Interviewer: What is the target, and where does the binder sit?

Designer: The target is a bacterial citrate lyase acyl carrier protein. An antibody Fv covers a helix bearing charged and nonpolar side chains, plus neighbouring loops and a strand. All structures and binding effects here are computed, not measured.

Interviewer: The target sequence is: MEIYNKGIAGTLESSDAMITVEPNESGIELYVDSVVMNVYGRQIKELILKTLATLEVAKAKVTVIDKGALECTLKARLECAVYRSCDASRKNIPWENI

The starting Fv is: VH: QVQLQESGPGLVKPSETLSLTCTVSGFSVSKDEWHWVRQAPGKGLEWLGVIYLLIYTEYNTPFTSRLTISVDTSKNQFSLKLSSVTAADTAVYYCARLDEDDEYHWGQGTLVTVSS VL: EIVLTQSPDFQSVTPKEKVTITCRASQSVDSNLHWYQQKPDQSPKLLIKHASESLSGIPSRFSGSGSGTDFTLTINSLEAEDAATYYCQQYVDFQATFGQGTKLEIK

A model of the two together, with the target as the first chain:
Amino acid sequence: MEIYNKGIAGTLESSDAMITVEPNESGIELYVDSVVMNVYGRQIKELILKTLATLEVAKAKVTVIDKGALECTLKARLECAVYRSCDASRKNIPWENI
Amino acid sequence: QVQLQESGPGLVKPSETLSLTCTVSGFSVSKDEWHWVRQAPGKGLEWLGVIYLLIYTEYNTPFTSRLTISVDTSKNQFSLKLSSVTAADTAVYYCARLDEDDEYHWGQGTLVTVSS
Amino acid sequence: EIVLTQSPDFQSVTPKEKVTITCRASQSVDSNLHWYQQKPDQSPKLLIKHASESLSGIPSRFSGSGSGTDFTLTINSLEAEDAATYYCQQYVDFQATFGQGTKLEIK
């Protein structure tokens, strides 16, 4: 999937996470701020990167602010942010300017 | 079993690019983490960088301007390129896999000497 | 960056003695710490994972303890084959960090 726009999902509430997905020139840039970083930091990053790989996202900037979300919540927020970031990609491309 | 084998020139001239390849058998380079670690003679282990799921790389800070890690999925290999080498880059270079159980699986290592 | 500091750097030990090696992290790594043994001209060998988890094929004289910032590798009744360099390694994130190493020699 191609990332064309900023997509946001989730909240900063307890047991939730706010995930932002933005376009990137090359590869994945990943920033994670988590209340459980020193225990689950690597596992959170792996979940994000595995989900991006499954969605065939090769280039994105992803920011995660985690307030103790479950893995299923993190995955759902990420999927939602990804779909929002490419929701209008083909319909909103100004073909006359390409 | 999963096997990792480092290959490349054992001697590199100063200011040139050090290039190493890790050939992986028994497991796909498209999964898990693939690391490079080195050890200068008589010194400790130094982490260089990682590539994960083909899409994510991370490098140790001192090496960000000189180090590139890449993957060739058709050959099931991942590679290291370190530019502008000096004698300080003389070391045994290891490739390693970090599996789903948080265990590192190391190659045998290959000595690279930087000398005129 | 998480810095791991081992103690001692070097120890000359007598066979059958109990040996204790420490590793201190600059910030909490919880239990995300491994211990390795490295003999000359060999790859590092995993001894203990997750600070204290034993592994098949590793002699029972090796044990690990600790969490957070302070960790210990213990060798009960040292054997001559245990002469090696020992490293702690954290893996909280993708960037691994190693201690500077502890070299054990047999008297």
């Amino acid at each position: 999937m191609e990332i064309y726009n900023k997509g946001i999902a989730g909240t900063l509430e307890s047991s939730d996470a706010m995930i932002t997905v933005e376009p990137n020139e090359s590869g994945i840039e990943l920033y994670v701020d988590s209340v459980v970083m020193n225990v689950y930091g690597r596992q959170i990053k792996e979940l994000i990167l595995k989900t991006l790989a499954t969605l065939e996202v090769a280039k994105a900037k992803v920011t995660v602010i985690d307030k103790g979300a479950l893995e299923c919540t993190l995955k759902a927020r990420l999927e939602c942010a990804v779909y929002r970031s490419c929701d209008a990609s083909r319909k909103n491309i100004p073909w006359e300017n390409i | 079993q999963v096997q990792l084998q480092e290959s490349g020139p054992g001697l590199v001239k100063p200011s040139e690019t050090l290039s190493l390849t890790c050939t992986v058998s028994g497991f796909s380079v498209s999964k898990d983490e693939w690391h490079w670690v080195r050890q200068a003679p008589g010194k400790g282990l130094e982490w260089l960088g990682v590539i994960y799921l083909l899409i994510y790389t991370e490098y140790n800070t001192p090496f960000t301007s000189r180090l590139t890690i890449s993957v060739d999925t058709s050959k099931n290999q991942f590679s290291l390129k370190l530019s502008s080498v000096t004698a300080a880059d003389t070391a045994v270079y290891y490739c390693a896999r970090l599996d789903e159980d948080d265990e590192y699986h190391w190659g045998q290592g290959t000595l690279v000497t930087v000398s005129s | 960056e998480i810095v791991l500091t081992q103690s001692p750097d070097f120890q000359s030990v007598t066979p059958k003695e109990k040996v204790t090696i420490t590793c201190r992290a600059s910030q909490s790594v919880d239990s995300n710490l491994h211990w390795y043994q490295q003999k000359p001209d060999q790859s590092p060998k995993l001894l203990i994972k997750h600070a204290s988890e034993s592994l098949s094929g590793i002699p029972s004289r090796f044990s690990g303890s600790g969490s957070g910032t302070d960790f210990t590798l213990t060798i009960n009744s040292l054997e001559a084959e245990d002469a090696a360099t020992y490293y702690c390694q954290q893996y909280v994130d993708f960037q691994a960090t190693f201690g500077q190493g502890t070299k054990l020699e047999i008297k």

Numbering runs sequentially along each chain. H: and L: mark the heavy and light chains, and target residues have no prefix. What does L:V92A + L:F94Y do?

Designer: L:Val92 touches Asn38 and shares a backbone hydrogen bond with Arg42, while L:Phe94 lies against Lys45, Glu46 and Leu49. By the score, the mutant is inferior to the baseline, the best design so far. Alanine keeps valine's contacts, but tyrosine trades Glu46 and Leu49 for Arg42, perhaps because its hydroxyl fits poorly.

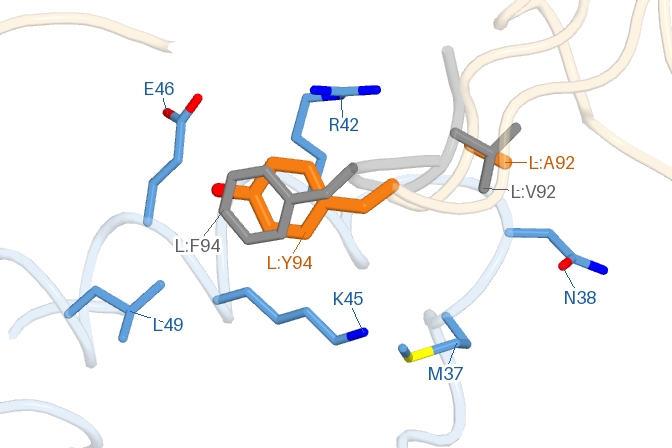
L:V92A + L:F94Y, with old side chains gray, new ones orange, and target residues including Asn38, Arg42 and Leu49 blue. In every panel, a dashed line is a polar contact in that particular model; the discussion ignores those that don't recur across predictions.

Interviewer: And H:Y52W + L:N32G?

Designer: H:Tyr52 rests on Glu46 and Leu49, and L:Asn32 grazes Asn38 and Val39. This pair is far inferior by the score. No reliable complex is predicted, so crowding by tryptophan is only a guess.

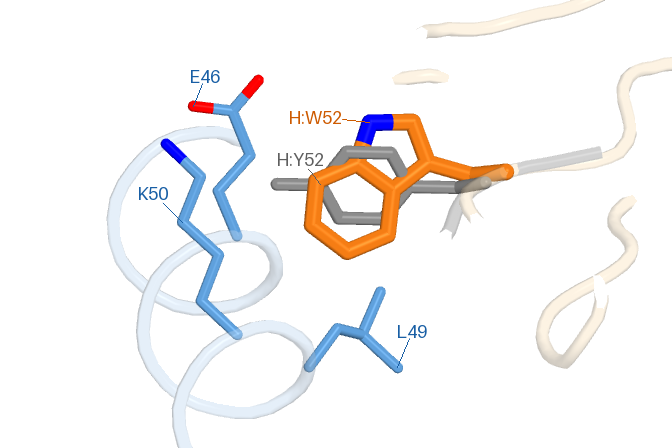
H:Y52W beside Glu46, Leu49 and Lys50.

Interviewer: What about H:I55F + L:V92E?

Designer: H:Ile55 touches Ile28 and Ala53 and pairs backbones with Ile28, as L:Val92 does with Arg42. The result is inferior by the score. Phenylalanine keeps the packing and glutamate only skims the target, but both backbone bonds vanish, a plausible cost.

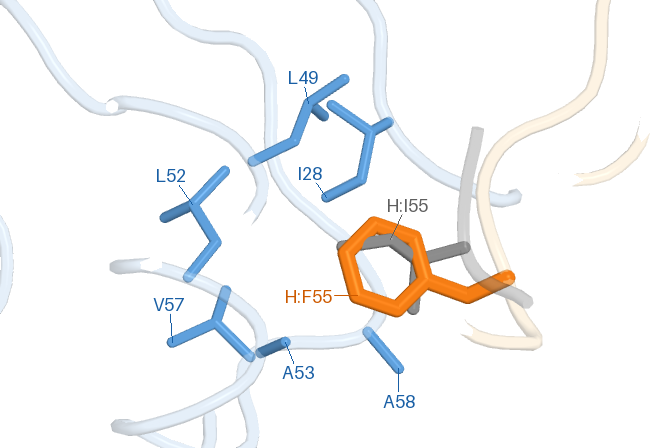
H:I55F near Ile28, Leu49 and Ala53.

Interviewer: How does H:L53F + H:Y56L fare?

Designer: H:Leu53 meets Leu49 and Lys50, and H:Tyr56 covers Ile28, Leu30 and Leu49. By the score it is far inferior. Its placement is uncertain; leucine may cover that nonpolar patch less well than a ring.

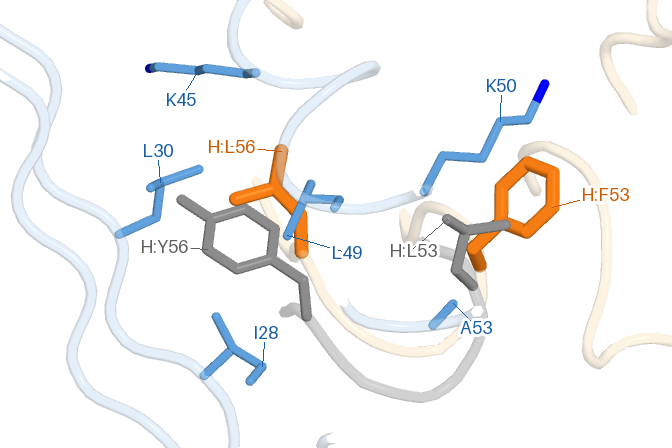
H:L53F + H:Y56L with Ile28, Leu30, Leu49 and Lys50.

Interviewer: And H:Y56N + L:D30E?

Designer: The same tyrosine goes, along with L:Asp30, which touches Val39. The mutant is far inferior by the score. There is no dependable pose, though small, polar asparagine seems ill suited to the patch.

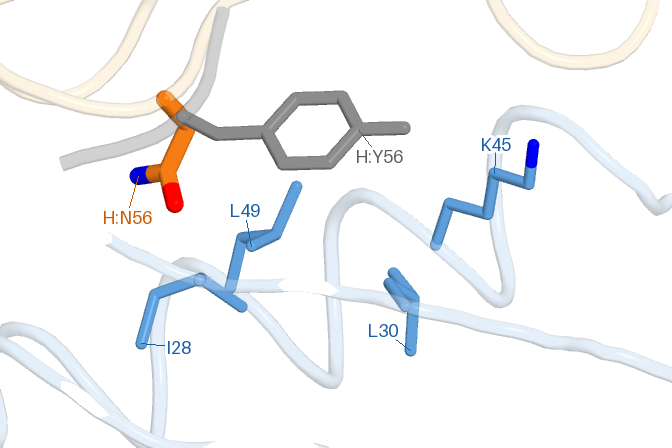
H:Y56N laid onto the baseline's pose, near Ile28, Leu30 and Leu49.

Interviewer: What happens with H:Y52N + L:F94Y?

Designer: Both original rings lean on Glu46 and Leu49. The combination is far inferior by the score. Without a trustworthy structure, I can only suspect that added polarity around Leu49 hurts.

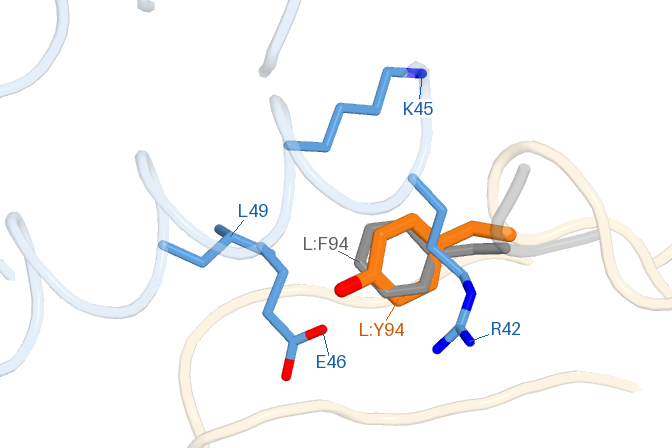
L:F94Y beside Lys45, Glu46 and Leu49.

Interviewer: And H:E33W + L:D30W?

Designer: H:Glu33 forms a salt bridge with Arg42 but sits near the like-charged Glu46; L:Asp30 contacts Val39. By the score, this is far inferior. H:Trp33 hydrogen-bonds to Glu46 and touches Leu49, and L:Trp30 meets Asn38. However, the salt bridge goes and H:Ile55 leaves Ile28, suggesting that the bulk displaces the binder.

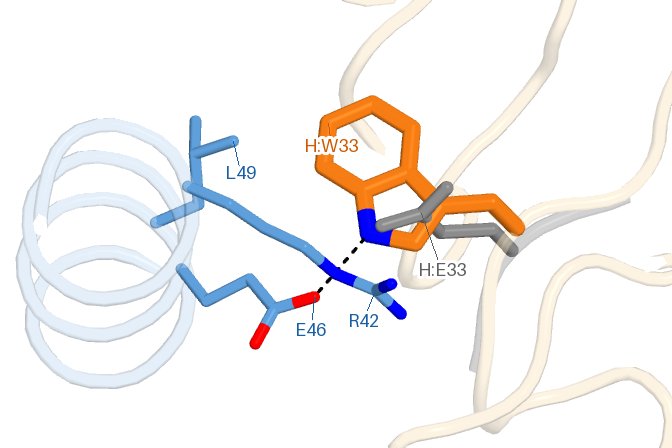
H:E33W with Arg42, Glu46 and Leu49.

Interviewer: What of H:Y52N + H:L98D?

Designer: H:Tyr52 contacts Glu46 and Leu49, and H:Leu98 lies against Arg42. The mutant is far inferior by the score. It cannot be placed reliably, so contacts offer no explanation, though both mutants with H:Asn52 share that fate.

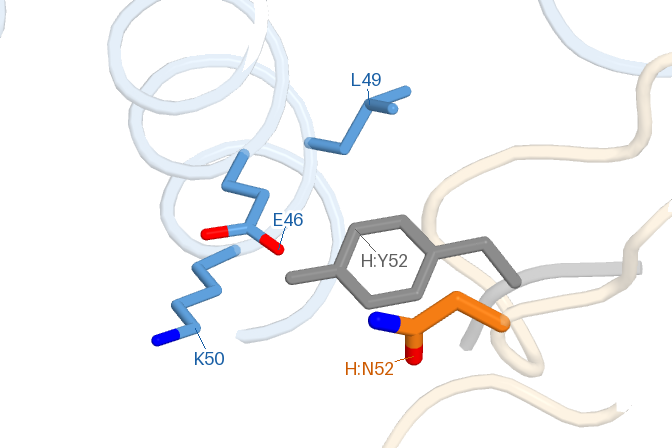
H:Y52N laid onto the baseline's pose, beside Glu46, Leu49 and Lys50.

Interviewer: How about H:I55F + L:D93F?

Designer: H:Ile55 holds Ile28, and L:Asp93 makes a salt bridge with Lys45. By the score the pair is far inferior. H:Phe55 touches Ile28 and Leu49 without the backbone bond, and L:Phe93 turns to Met37 and Asn38. The new packing probably cannot repay the lost polar links.

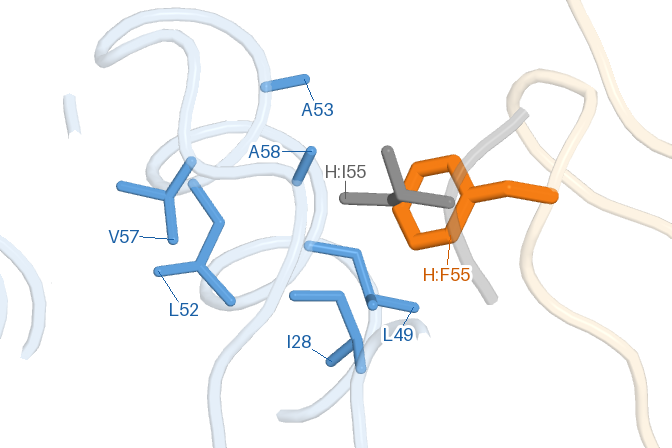
H:I55F among Ile28, Leu49 and Ala58.

Interviewer: And H:I55W + L:F94Y?

Designer: H:Ile55 sits on Ile28 and Ala53, and L:Phe94 on Lys45, Glu46 and Leu49. This is far inferior by the score. Tryptophan reaches Ile28 and Leu49 but loses the backbone bond, and tyrosine again leaves Leu49. Rings at H:55 seem too bulky for backbone pairing.

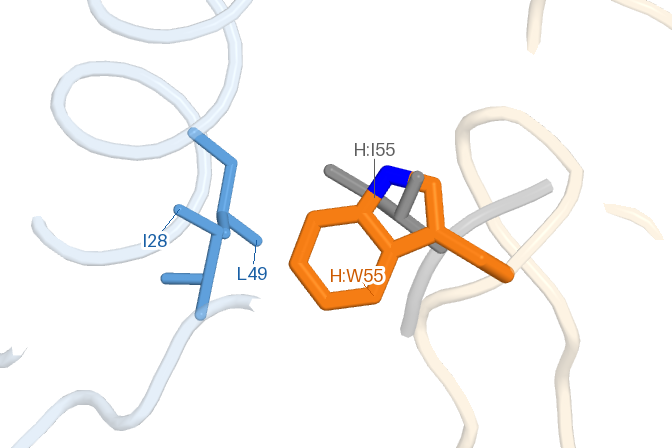
H:I55W near Ile28 and Leu49, with the old binder laid onto the new pose.

Interviewer: What about H:L98N + L:Y91D?

Designer: H:Leu98 rests against Arg42, which L:Tyr91 only brushes. The mutant is superior by the score and becomes the baseline. H:Asn98 hardly reaches Arg42, while L:Asp91 gains a backbone hydrogen bond to it. An acid near arginine plausibly outweighs the contacts lost at L:Asp30 and L:Val92, though neither substitution is isolated.

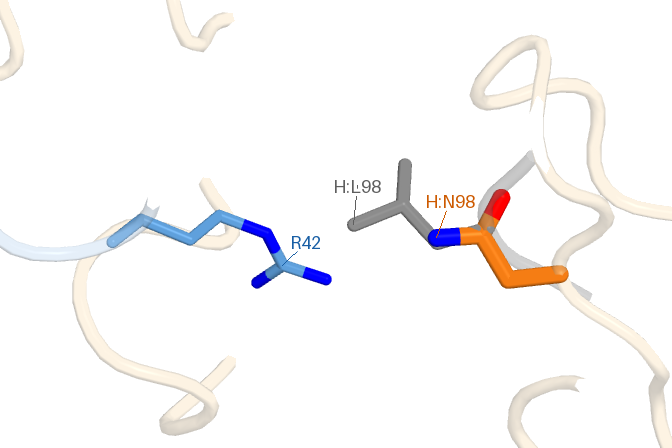
H:L98N beside Arg42.

Interviewer: And L:F94W + L:Q95P?

Designer: L:Phe94 now spans Arg42, Lys45, Glu46 and Leu49; L:Gln95 has no lasting contact. By the score this is superior, so both carry forward. Tryptophan lies against Arg42 and Lys45, with a backbone hydrogen bond to Lys45. Salt bridges appear from H:Glu58 to Lys45 and H:Asp102 to Arg42. Proline stays off the target but may stiffen the loop.

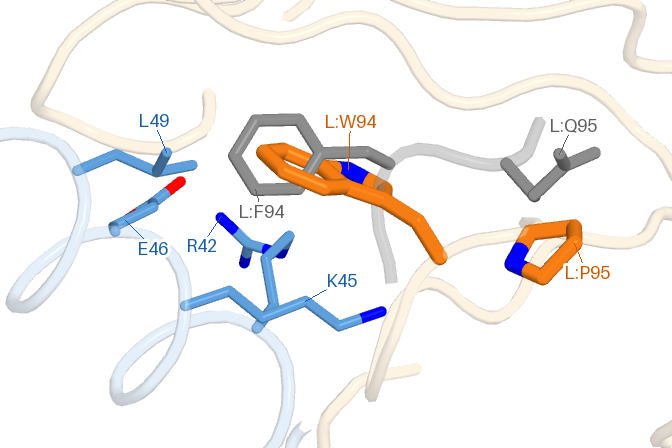
L:F94W + L:Q95P with Arg42, Lys45, Glu46 and Leu49.

Interviewer: How does L:D91W + L:D93Y do?

Designer: In this baseline, L:Asp91 forms a salt bridge with Arg42, and L:Asp93 with Lys45. The mutant is far inferior by the score. No convincing pose emerges, plausibly because both basic residues lose an acidic partner.

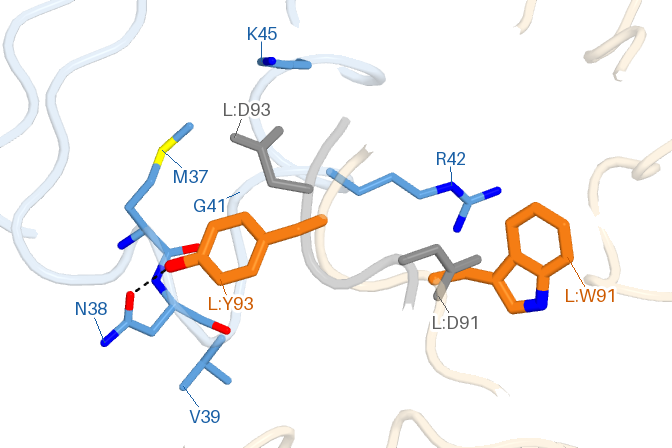
L:D91W + L:D93Y near Gly41, Arg42 and Lys45.

Interviewer: And L:D91Y + L:W94F?

Designer: This restores two starting residues where L:Asp91 grips Arg42 and L:Trp94 contacts Arg42 and Lys45. By the score, it is far inferior. Both replacements merely graze Arg42, suggesting that the aspartate, the tryptophan or both contribute to the earlier gains.

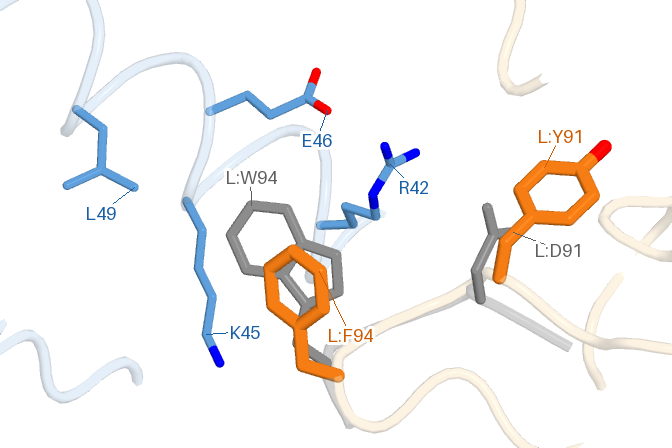
L:D91Y + L:W94F beside Arg42, Lys45 and Glu46.

Interviewer: What does H:Y52V + H:E100D do?

Designer: H:Tyr52 now touches Glu46, Leu49 and Lys50, while H:Glu100 scarcely reaches Lys50. The pair is superior by the score and joins the baseline. Valine keeps Leu49, which H:Leu53 regains, and aspartate remains marginal. A compact nonpolar residue may let the loop settle, but the contacts explain little: H:Glu33 loses its salt bridge and L:Trp94 its hydrogen bond.

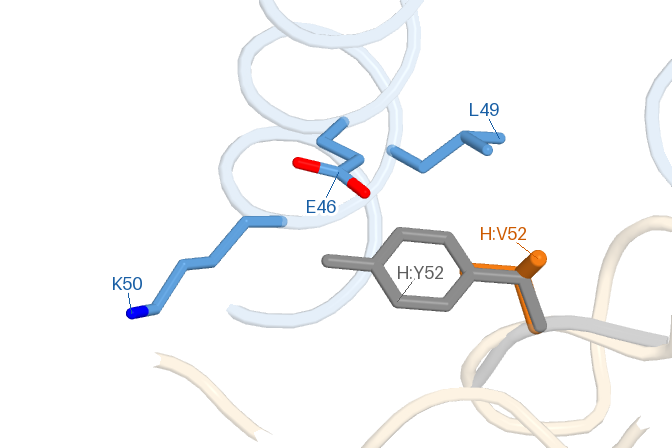
H:Y52V with Glu46, Leu49 and Lys50.

Interviewer: And H:I55Q + L:D93G?

Designer: H:Ile55 nestles against Ile28, Leu49 and Ala58, while L:Asp93 touches Gly41 and pairs with Lys45. This mutant is far inferior by the score. Glutamine keeps the Ile28 backbone bond but packs only against Ala58, and glycine just brushes Arg42. Lost nonpolar contact, the lost salt bridge or both are likely responsible.

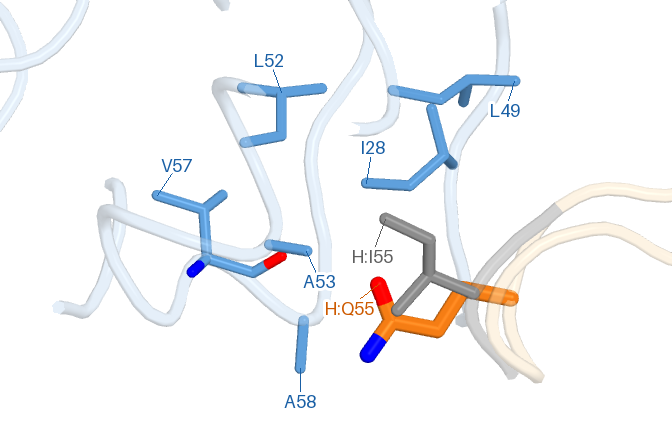
H:I55Q near Ile28, Leu49 and Ala58.

Interviewer: Which design is best overall?

Designer: The one carrying H:Y52V + H:L98N + H:E100D + L:Y91D + L:F94W + L:Q95P. It is far superior to the start by the score, with a confidently predicted interface. Its sequence is: VH: QVQLQESGPGLVKPSETLSLTCTVSGFSVSKDEWHWVRQAPGKGLEWLGVIVLLIYTEYNTPFTSRLTISVDTSKNQFSLKLSSVTAADTAVYYCARNDDDDEYHWGQGTLVTVSS VL: EIVLTQSPDFQSVTPKEKVTITCRASQSVDSNLHWYQQKPDQSPKLLIKHASESLSGIPSRFSGSGSGTDFTLTINSLEAEDAATYYCQQDVDWPATFGQGTKLEIK

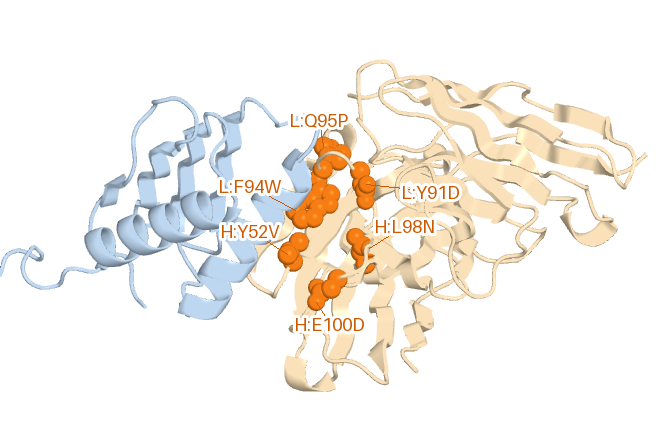
The final complex, with the target pale blue, the binder pale orange and side chains that differ from the start as orange spheres.

Interviewer: What does this target want from a binder?

Designer: The predictions favor acids facing the helix's basic residues: L:Asp91 and H:Asp102 for Arg42, and L:Asp93 and H:Glu58 for Lys45. L:Trp94 lays a broad ring across both, and L:Val92 adds backbone bonds to Gly41 and Arg42. Around Ile28, Leu30 and Leu49, they favor aliphatic H:Val52, H:Leu53 and H:Ile55 beside aromatic H:Tyr56, with H:Ile55 pairing backbones with Ile28.

Because the substitutions come in pairs, individual blame is tentative. Still, the predictions disfavor rings or glutamine at H:55, tryptophan or asparagine at H:52, tyrosine at L:94, losing the ring at H:56, and removing the acids at L:91 and L:93.